Q: What is the target, and where does the binder sit?

A: It is menaquinone-dependent protoporphyrinogen oxidase from Sanguibacter. The site combines a largely hydrophobic helix with nearby loops bearing aromatic and charged side chains. All structures and binding effects discussed here come from computation rather than experiment.

Q: The target sequence is: MKVSVAVASKHGSTQEIGEVIAAELTAQGHEPQLHDMATASILDLDDSEAIVLGSAVYFGKWMMAASVFAQDLSSRVEGRPVWLFSTGPVGEPLKPADAEIDVDEQIRFTGASEHKVFAGRVDKSGLRLGERSVVLALRVQDGDYRDWDEVRGWARSIAEELTATAQTVTV

The starting minibinder, 84 residues long, is: GEKFVDYFSPEEIEYLYELLEKDPEAFAKEIFKRGKEAGLDPNNDNPGAVLVRADDDPQYYLDDLLDFFGDFEEQIEEKRRKNQ

Structure prediction before any mutation:
């Protein structure tokens, strides 16, 4: 099935997760297309049969661009299945906790059946001087908290559901 | 609306610019201090409110702090240029 995977990312971690989701959907026999919400039109999703939306989280909420994208998409979903994911929790334990991430409005706008939270990473290489100032003051350590088996497993569950849906459409 | 950078005089902007260049760690500590002194409402959507929200648990707000400080650096540079 044709699947749109649209993501909003500031530092690339969410984009990488979107890429792994798309790769797994392809491996399972679907036809994903990855979109950057900062540059894509909601019209670019019109030829897909399923939708996956993901955003990095700030203050327990999706990026503004992703929130606007989900809101604009609401009139065009037209009964297509929608999955949501959020990214960002880091550390040991991961913070914020899943329950502290609020996507109620995105669920309401899209009719999404599931919201998954994935961990992020801390990567100090390439930080601007202002960003470096805060990691120095807080003694932040590099760390990649992402669980790629979890990401691939979730994408596989989506692929299985889509395959089951395609089989039930026949007579 | 009013940005946190607008709380600073031209003289303070020059000082902050130089501090960031010379001692980035001290710059961040100064900005946290100034955020608390400004009496920002931690429940406000104002970008500078993160300086108060993060006080108890900086790891929780790390991405928000990175975003704020990156933007604040640009705003300081812009203000400095306009003051010349």
């Amino acid at each position: 099935m044709k699947v749109s995977v649209a993501v909003a990312s500031k530092h690339g971690s969410t984009q990488e997760i979107g890429e792994v989701i798309a790769a797994e959907l392809t491996a399972q026999g679907h036809e994903p297309q990855l979109h950057d919400m900062a540059t894509a039109s909601i019209l670019d999703l019109d030829d897909s049969e399923a939708i996956v939306l993901g955003s990095a989280v700030y203050f327990g909420k999706w990026m503004m661009a992703a929130s606007v994208f989900a809101q604009d998409l609401s009139s065009r979903v037209e009964g297509r299945p929608v999955w949501l994911f959020s990214t960002g929790p880091v550390g040991e334990p991961l913070k914020p906790a899943d329950a502290e991430i609020d996507v109620d409005e995105q669920i309401r706008f899209t009719g999404a059946s599931e919201h998954k939270v994935f961990a992020g990473r801390v990567d100090k290489s390439g930080l601007r001087l202002g960003e470096r100032s805060v990691v120095l003051a807080l003694r932040v350590q590099d760390g990649d908290y992402r669980d790629w088996d979890e990401v691939r497993g979730w994408a596989r569950s989506i692929a299985e559901e889509l395959t089951a849906t395609a089989q039930t459409v026949t007579v | 609306g009013e940005k946190f950078v607008d709380y600073f005089s031209p003289e303070e902007i020059e000082y902050l610019y130089e501090l960031l260049e010379k001692d980035p760690e001290a710059f961040a500590k100064e900005i946290f201090k100034r955020g608390k002194e400004a009496g920002l409402d931690p429940n406000n959507d104002n970008p500078g409110a993160v300086l108060v929200r993060a006080d108890d648990d900086p790891q929780y707000y790390l991405d928000d702090l990175l975003d704020f400080f990156g933007d604040f650096e640009e705003q300081i540079e812009e203000k400095r240029r306009k003051n010349q």

With that as the working design, what does G70Y in binder helix 4 do?

A: It is predicted to be neutral. Glycine only grazes target R128 and E131, whereas tyrosine rests against both. Binder E77 also gains a salt bridge to R128, but binder Y61 loses contact with target F59. Glycine stays.

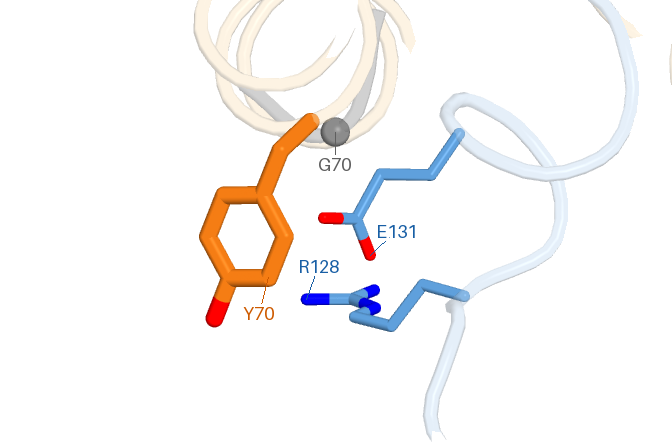
G70Y beside target R128 and E131, with the old side chain gray, the new one orange and target residues blue. Dashes in these pictures mark polar contacts in a single prediction; the text goes by what most predictions agree on, which may be fewer bonds.

Q: What about E74D, one turn along?

A: Computed binding holds about level, so the mutation is not kept. Aspartate is one carbon shorter and gives up glutamate's packing against target R128, but preserves the salt bridge.

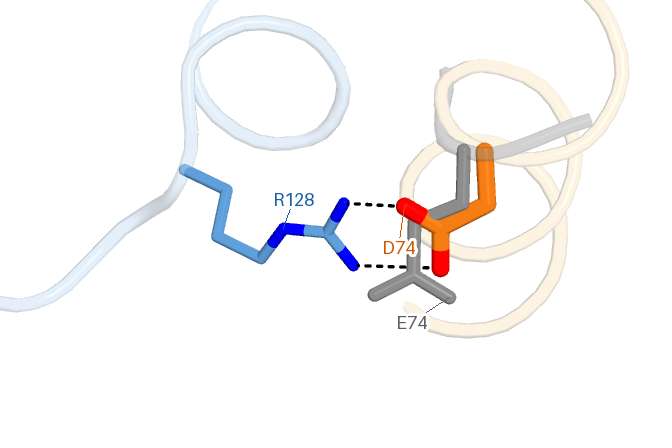
E74D with target R128.

Q: And Y61F, earlier in that helix?

A: The prediction is neutral, and tyrosine remains. Either ring lies against target F59, suggesting that the hydroxyl adds little.

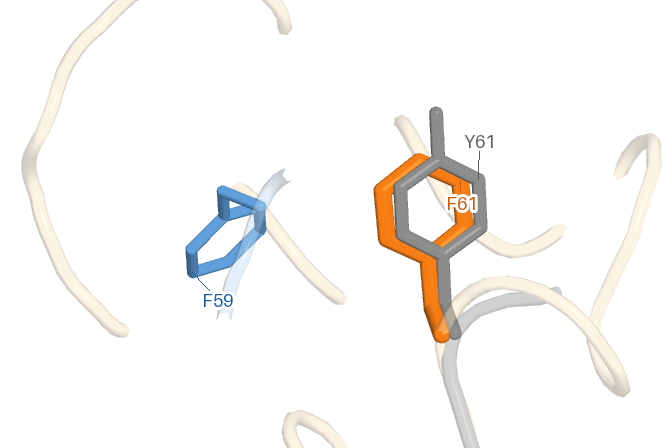
Y61F with target F59.

Q: How does D63I, also in helix 4, fare?

A: It is predicted to stabilize the complex and enters the working design. Both side chains touch target Y58, but a hydrophobic one probably suits that ring better than a carboxylate, which is costly to withdraw from water. Elsewhere, binder K29 no longer sits near the like charge of target R139, and binder L65 loses its packing with target V134.

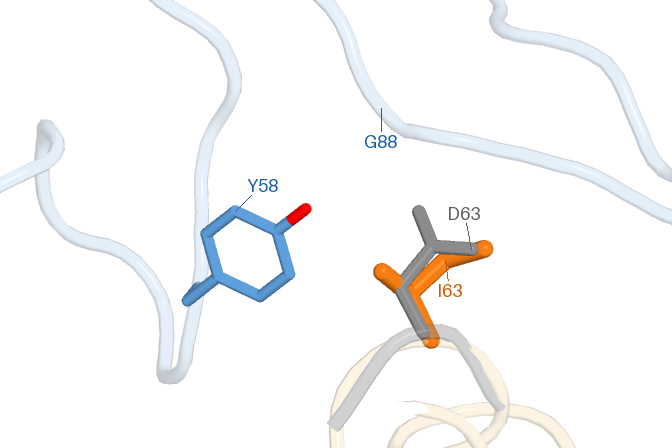
D63I with target Y58 and G88.

Q: What happens with D57W and I63K together?

A: Computed binding goes down, and neither is kept. In a binder loop, D57 forms a salt bridge with target K95, while tryptophan finds no lasting partner. Lysine at 63 leaves target Y58 to touch target V90 and hydrogen-bond to the backbone of target R121. Either loss could be responsible.

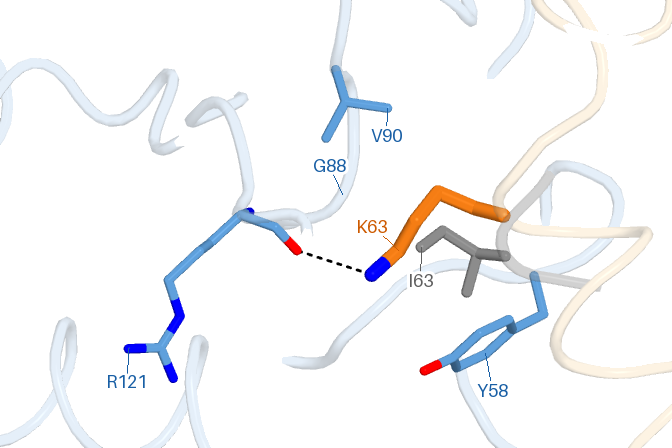
I63K with target Y58, G88, V90 and R121.

Q: And Q59N with E74K, both in helix 4?

A: This variant is predicted to be strongly deleterious and is dropped. It has no reliable modelled placement, so only the old contacts offer clues. Binder Q59 hydrogen-bonds to the backbone of target V90 and P93, which asparagine may be too short to reach. E74K replaces a salt-bridge partner of target R128 with a potentially repulsive charge.

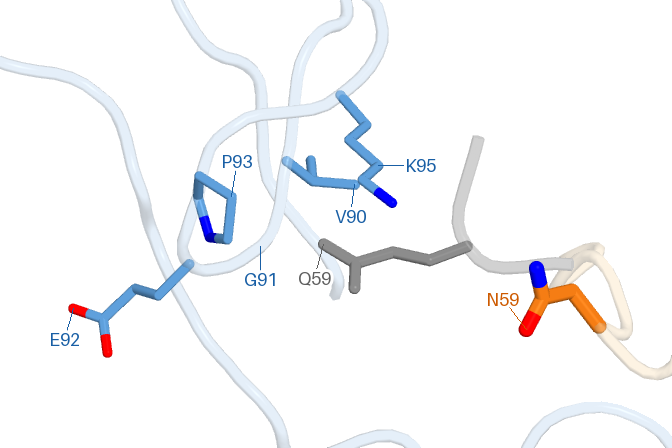
Q59N, laid onto the earlier pose, with target V90, P93 and K95.

Q: What does E73T do in the same helix?

A: Computed binding goes up, and threonine joins the working design. Glutamate pairs with target R128, touches target L129 and G130, and hydrogen-bonds to the G130 backbone. Threonine retains just the G130 packing. However, binder D71 now pairs with R128, and binder P47 meets target F59, so the benefit may come from the wider interface adjusting.

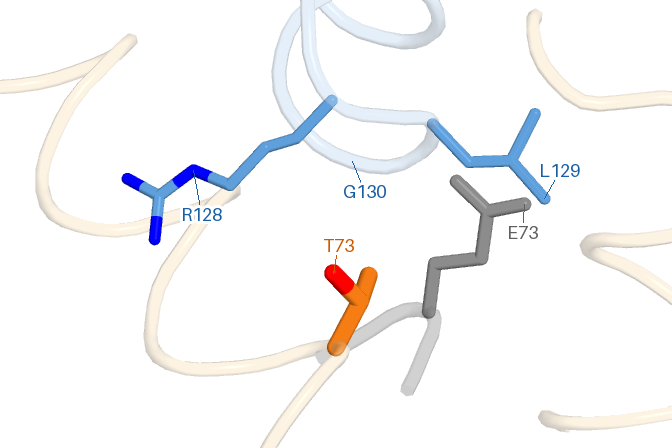
E73T with target R128, L129 and G130.

Q: How does G70Y behave on this background?

A: Again it is predicted to be neutral and is left out. Where glycine makes little contact, tyrosine packs against target K10, R128 and E131 and hydrogen-bonds to R128. Binder D71 loses its salt bridge to R128, and binder F69 its contact with target G130, possibly cancelling the gains.

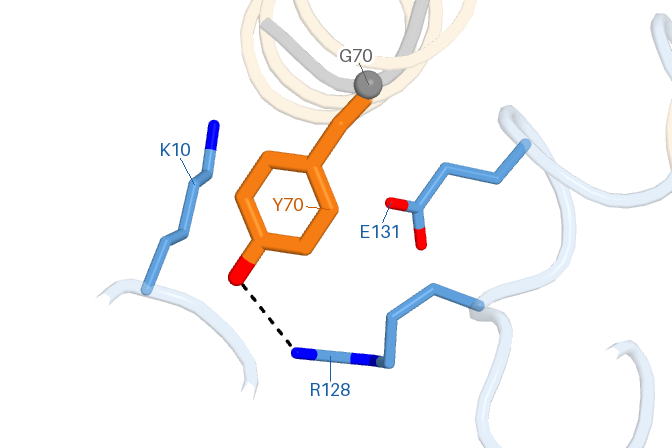
G70Y with target K10, R128 and E131.

Q: What about F32I in helix 2 with Y60Q in helix 4?

A: Computed binding is essentially unchanged, so both aromatics stay. Isoleucine loses phenylalanine's contact with target L138. Tyrosine leans on target K95 and hydrogen-bonds to target E100, while glutamine merely brushes them. These contacts appear dispensable here, although a new one between binder K29 and target A137 may compensate.

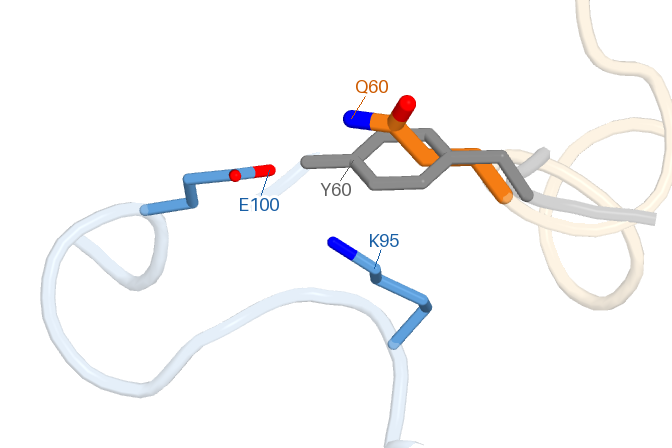
Y60Q with target K95 and E100.

Q: And L66M with E74D, both in helix 4?

A: The pair is predicted to destabilize the complex greatly and is discarded. Binder L66 sits against target E131 and V134, and binder E74 pairs with target R128. The variant cannot be placed with confidence, so contacts do not explain the drop. E74D alone is neutral in the starting design, but that may not transfer here.

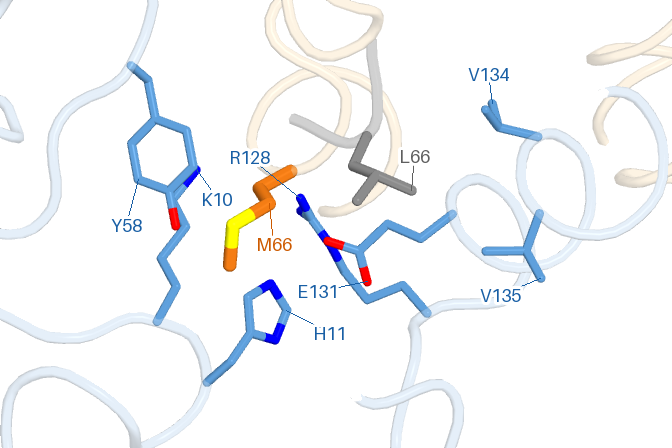
L66M, laid onto the earlier pose, with target residues including E131, V134 and V135.

Q: What about L66M with its neighbor D67E?

A: This combination is predicted to be beneficial, and both mutations enter the working design. The longer, flexible methionine keeps leucine's contacts and adds target L127 and V135. Glutamate keeps aspartate's salt bridges to target K10 and R128 and its contacts with target Y58 and F59. It adds packing against K10, though it approaches the negative target E131. Greater reach may help at either position, but neither mutation can be credited alone.

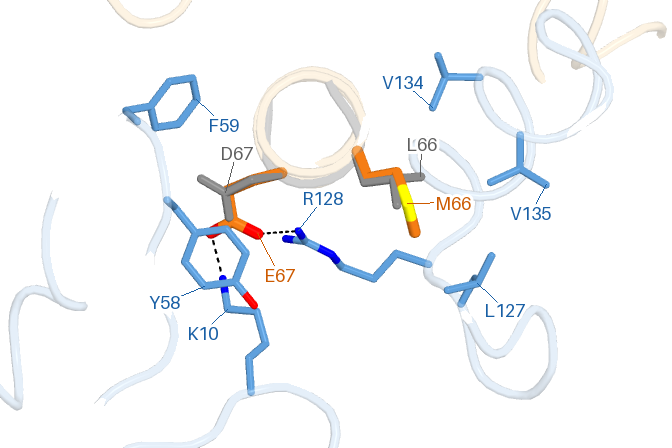
D67E and L66M with target K10, Y58, F59, L127, R128, V134 and V135.

Q: What follows from F69G, further along helix 4?

A: Computed binding goes down sharply, so phenylalanine stays. Its ring covers target G130 and V134, and the glycine variant has no dependable bound arrangement. Removing the ring probably sacrifices hydrophobic packing, and glycine may also loosen the helix.

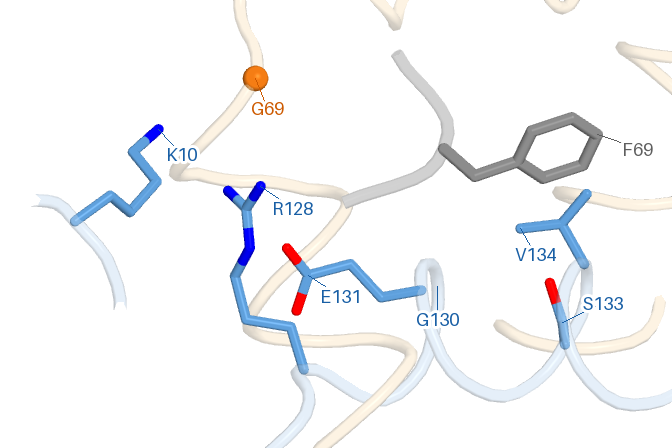
F69G, laid onto the earlier pose, with target residues including G130 and V134.

Q: And E25G in helix 2?

A: It is predicted to be highly deleterious and is not adopted. Glutamate lies against target L136 and A137 and forms a salt bridge with target R139. Glycine only skims the target helix. Lost packing, lost charge pairing or a floppier binder helix could each contribute.

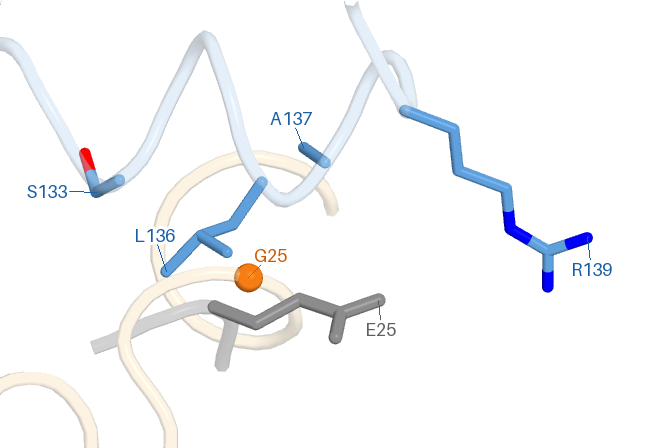
E25G with target S133, L136, A137 and R139.

Q: How does L62V in helix 4 fare?

A: It is predicted to destabilize the complex severely, and leucine is retained. Leucine reaches target V140, while the variant's position on the target is uncertain. Valine is also hydrophobic, but it is shorter and branches near the backbone, so it may both fall short and fit the helix poorly.

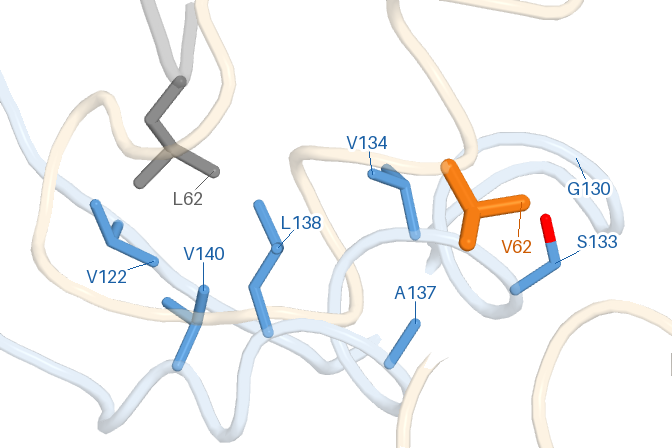
L62V, laid onto the earlier pose, with target residues including V134, L138 and V140.

Q: Back in helix 2, what does E25K do?

A: The predicted effect is neutral, so glutamate stays. Lysine still lies against target L136 and A137, although the salt bridge to target R139 gives way to neighboring like charges. Taken with E25G, this suggests that packing or helix support matters more here than charge.

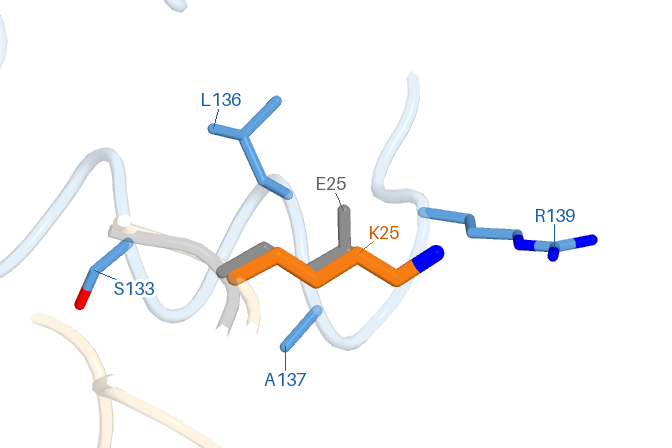
E25K with target S133, L136, A137 and R139.

Q: What about Q59K with L65I in helix 4?

A: Computed binding goes down steeply, with no trustworthy placement, and neither is kept. In the working design, Q59 hydrogen-bonds to the backbone of target L138, while binder L65 hardly meets target V134 and L138. Lysine might disrupt that bond, or isoleucine might disturb the binder's fold; the effects cannot be separated.

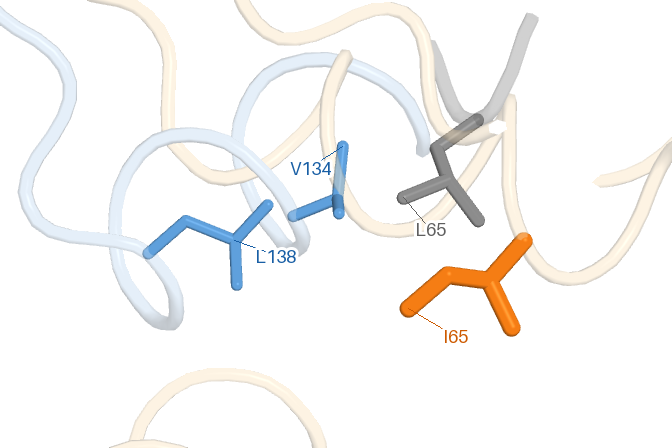
L65I, laid onto the earlier pose, with target V134 and L138.

Q: And V50A in helix 3?

A: It is predicted to be deleterious, so valine remains. Both residues touch target F59, but the smaller alanine presumably buries less of the ring.

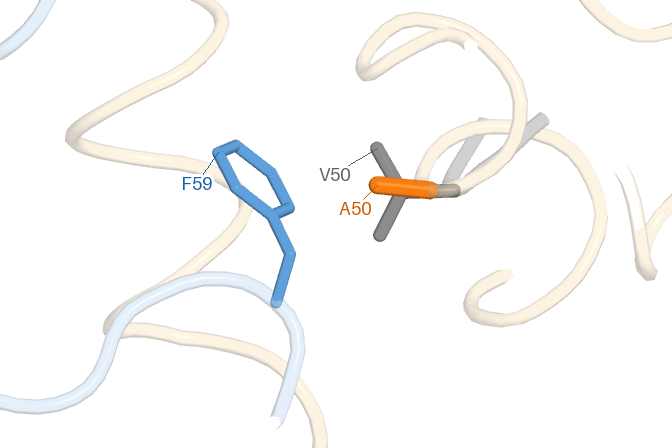
V50A with target F59.

Q: Which design comes out best overall?

A: The one carrying D63I, L66M, D67E and E73T. Its computed binding is far above that of the start, and its interface is modelled with confidence.

Its sequence is: GEKFVDYFSPEEIEYLYELLEKDPEAFAKEIFKRGKEAGLDPNNDNPGAVLVRADDDPQYYLIDLMEFFGDFTEQIEEKRRKNQ

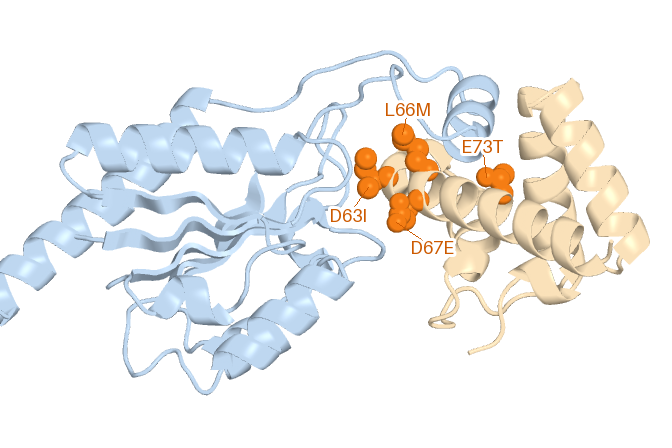
The final complex, with the target pale blue, the binder pale orange and side chains that differ from the start as orange spheres.

Q: What does this target want from a binder?

A: The predictions favor substantial hydrophobic side chains at binder positions 62, 66 and 69, facing the target stretch from L127 to V140. They also favor binder V50 and I63 against the target's F59 and Y58 rings, and a compact threonine at 73 beside target G130. Acidic binder residues at 67, 71 and 74 complement the target's basic K10 and R128 patch, though the gain from E67 is seen only alongside M66. Binder position 25 appears to need a side chain that packs, with either charge tolerated.

The predictions discourage glycine at binder positions 25 and 69, and smaller side chains at 50 and 62. Replacing binder D57, Q59 or E74 calls for caution, although those losses all arise in paired mutations. Extra contacts alone are not enough, as tyrosine at binder position 70 adds them without a predicted gain.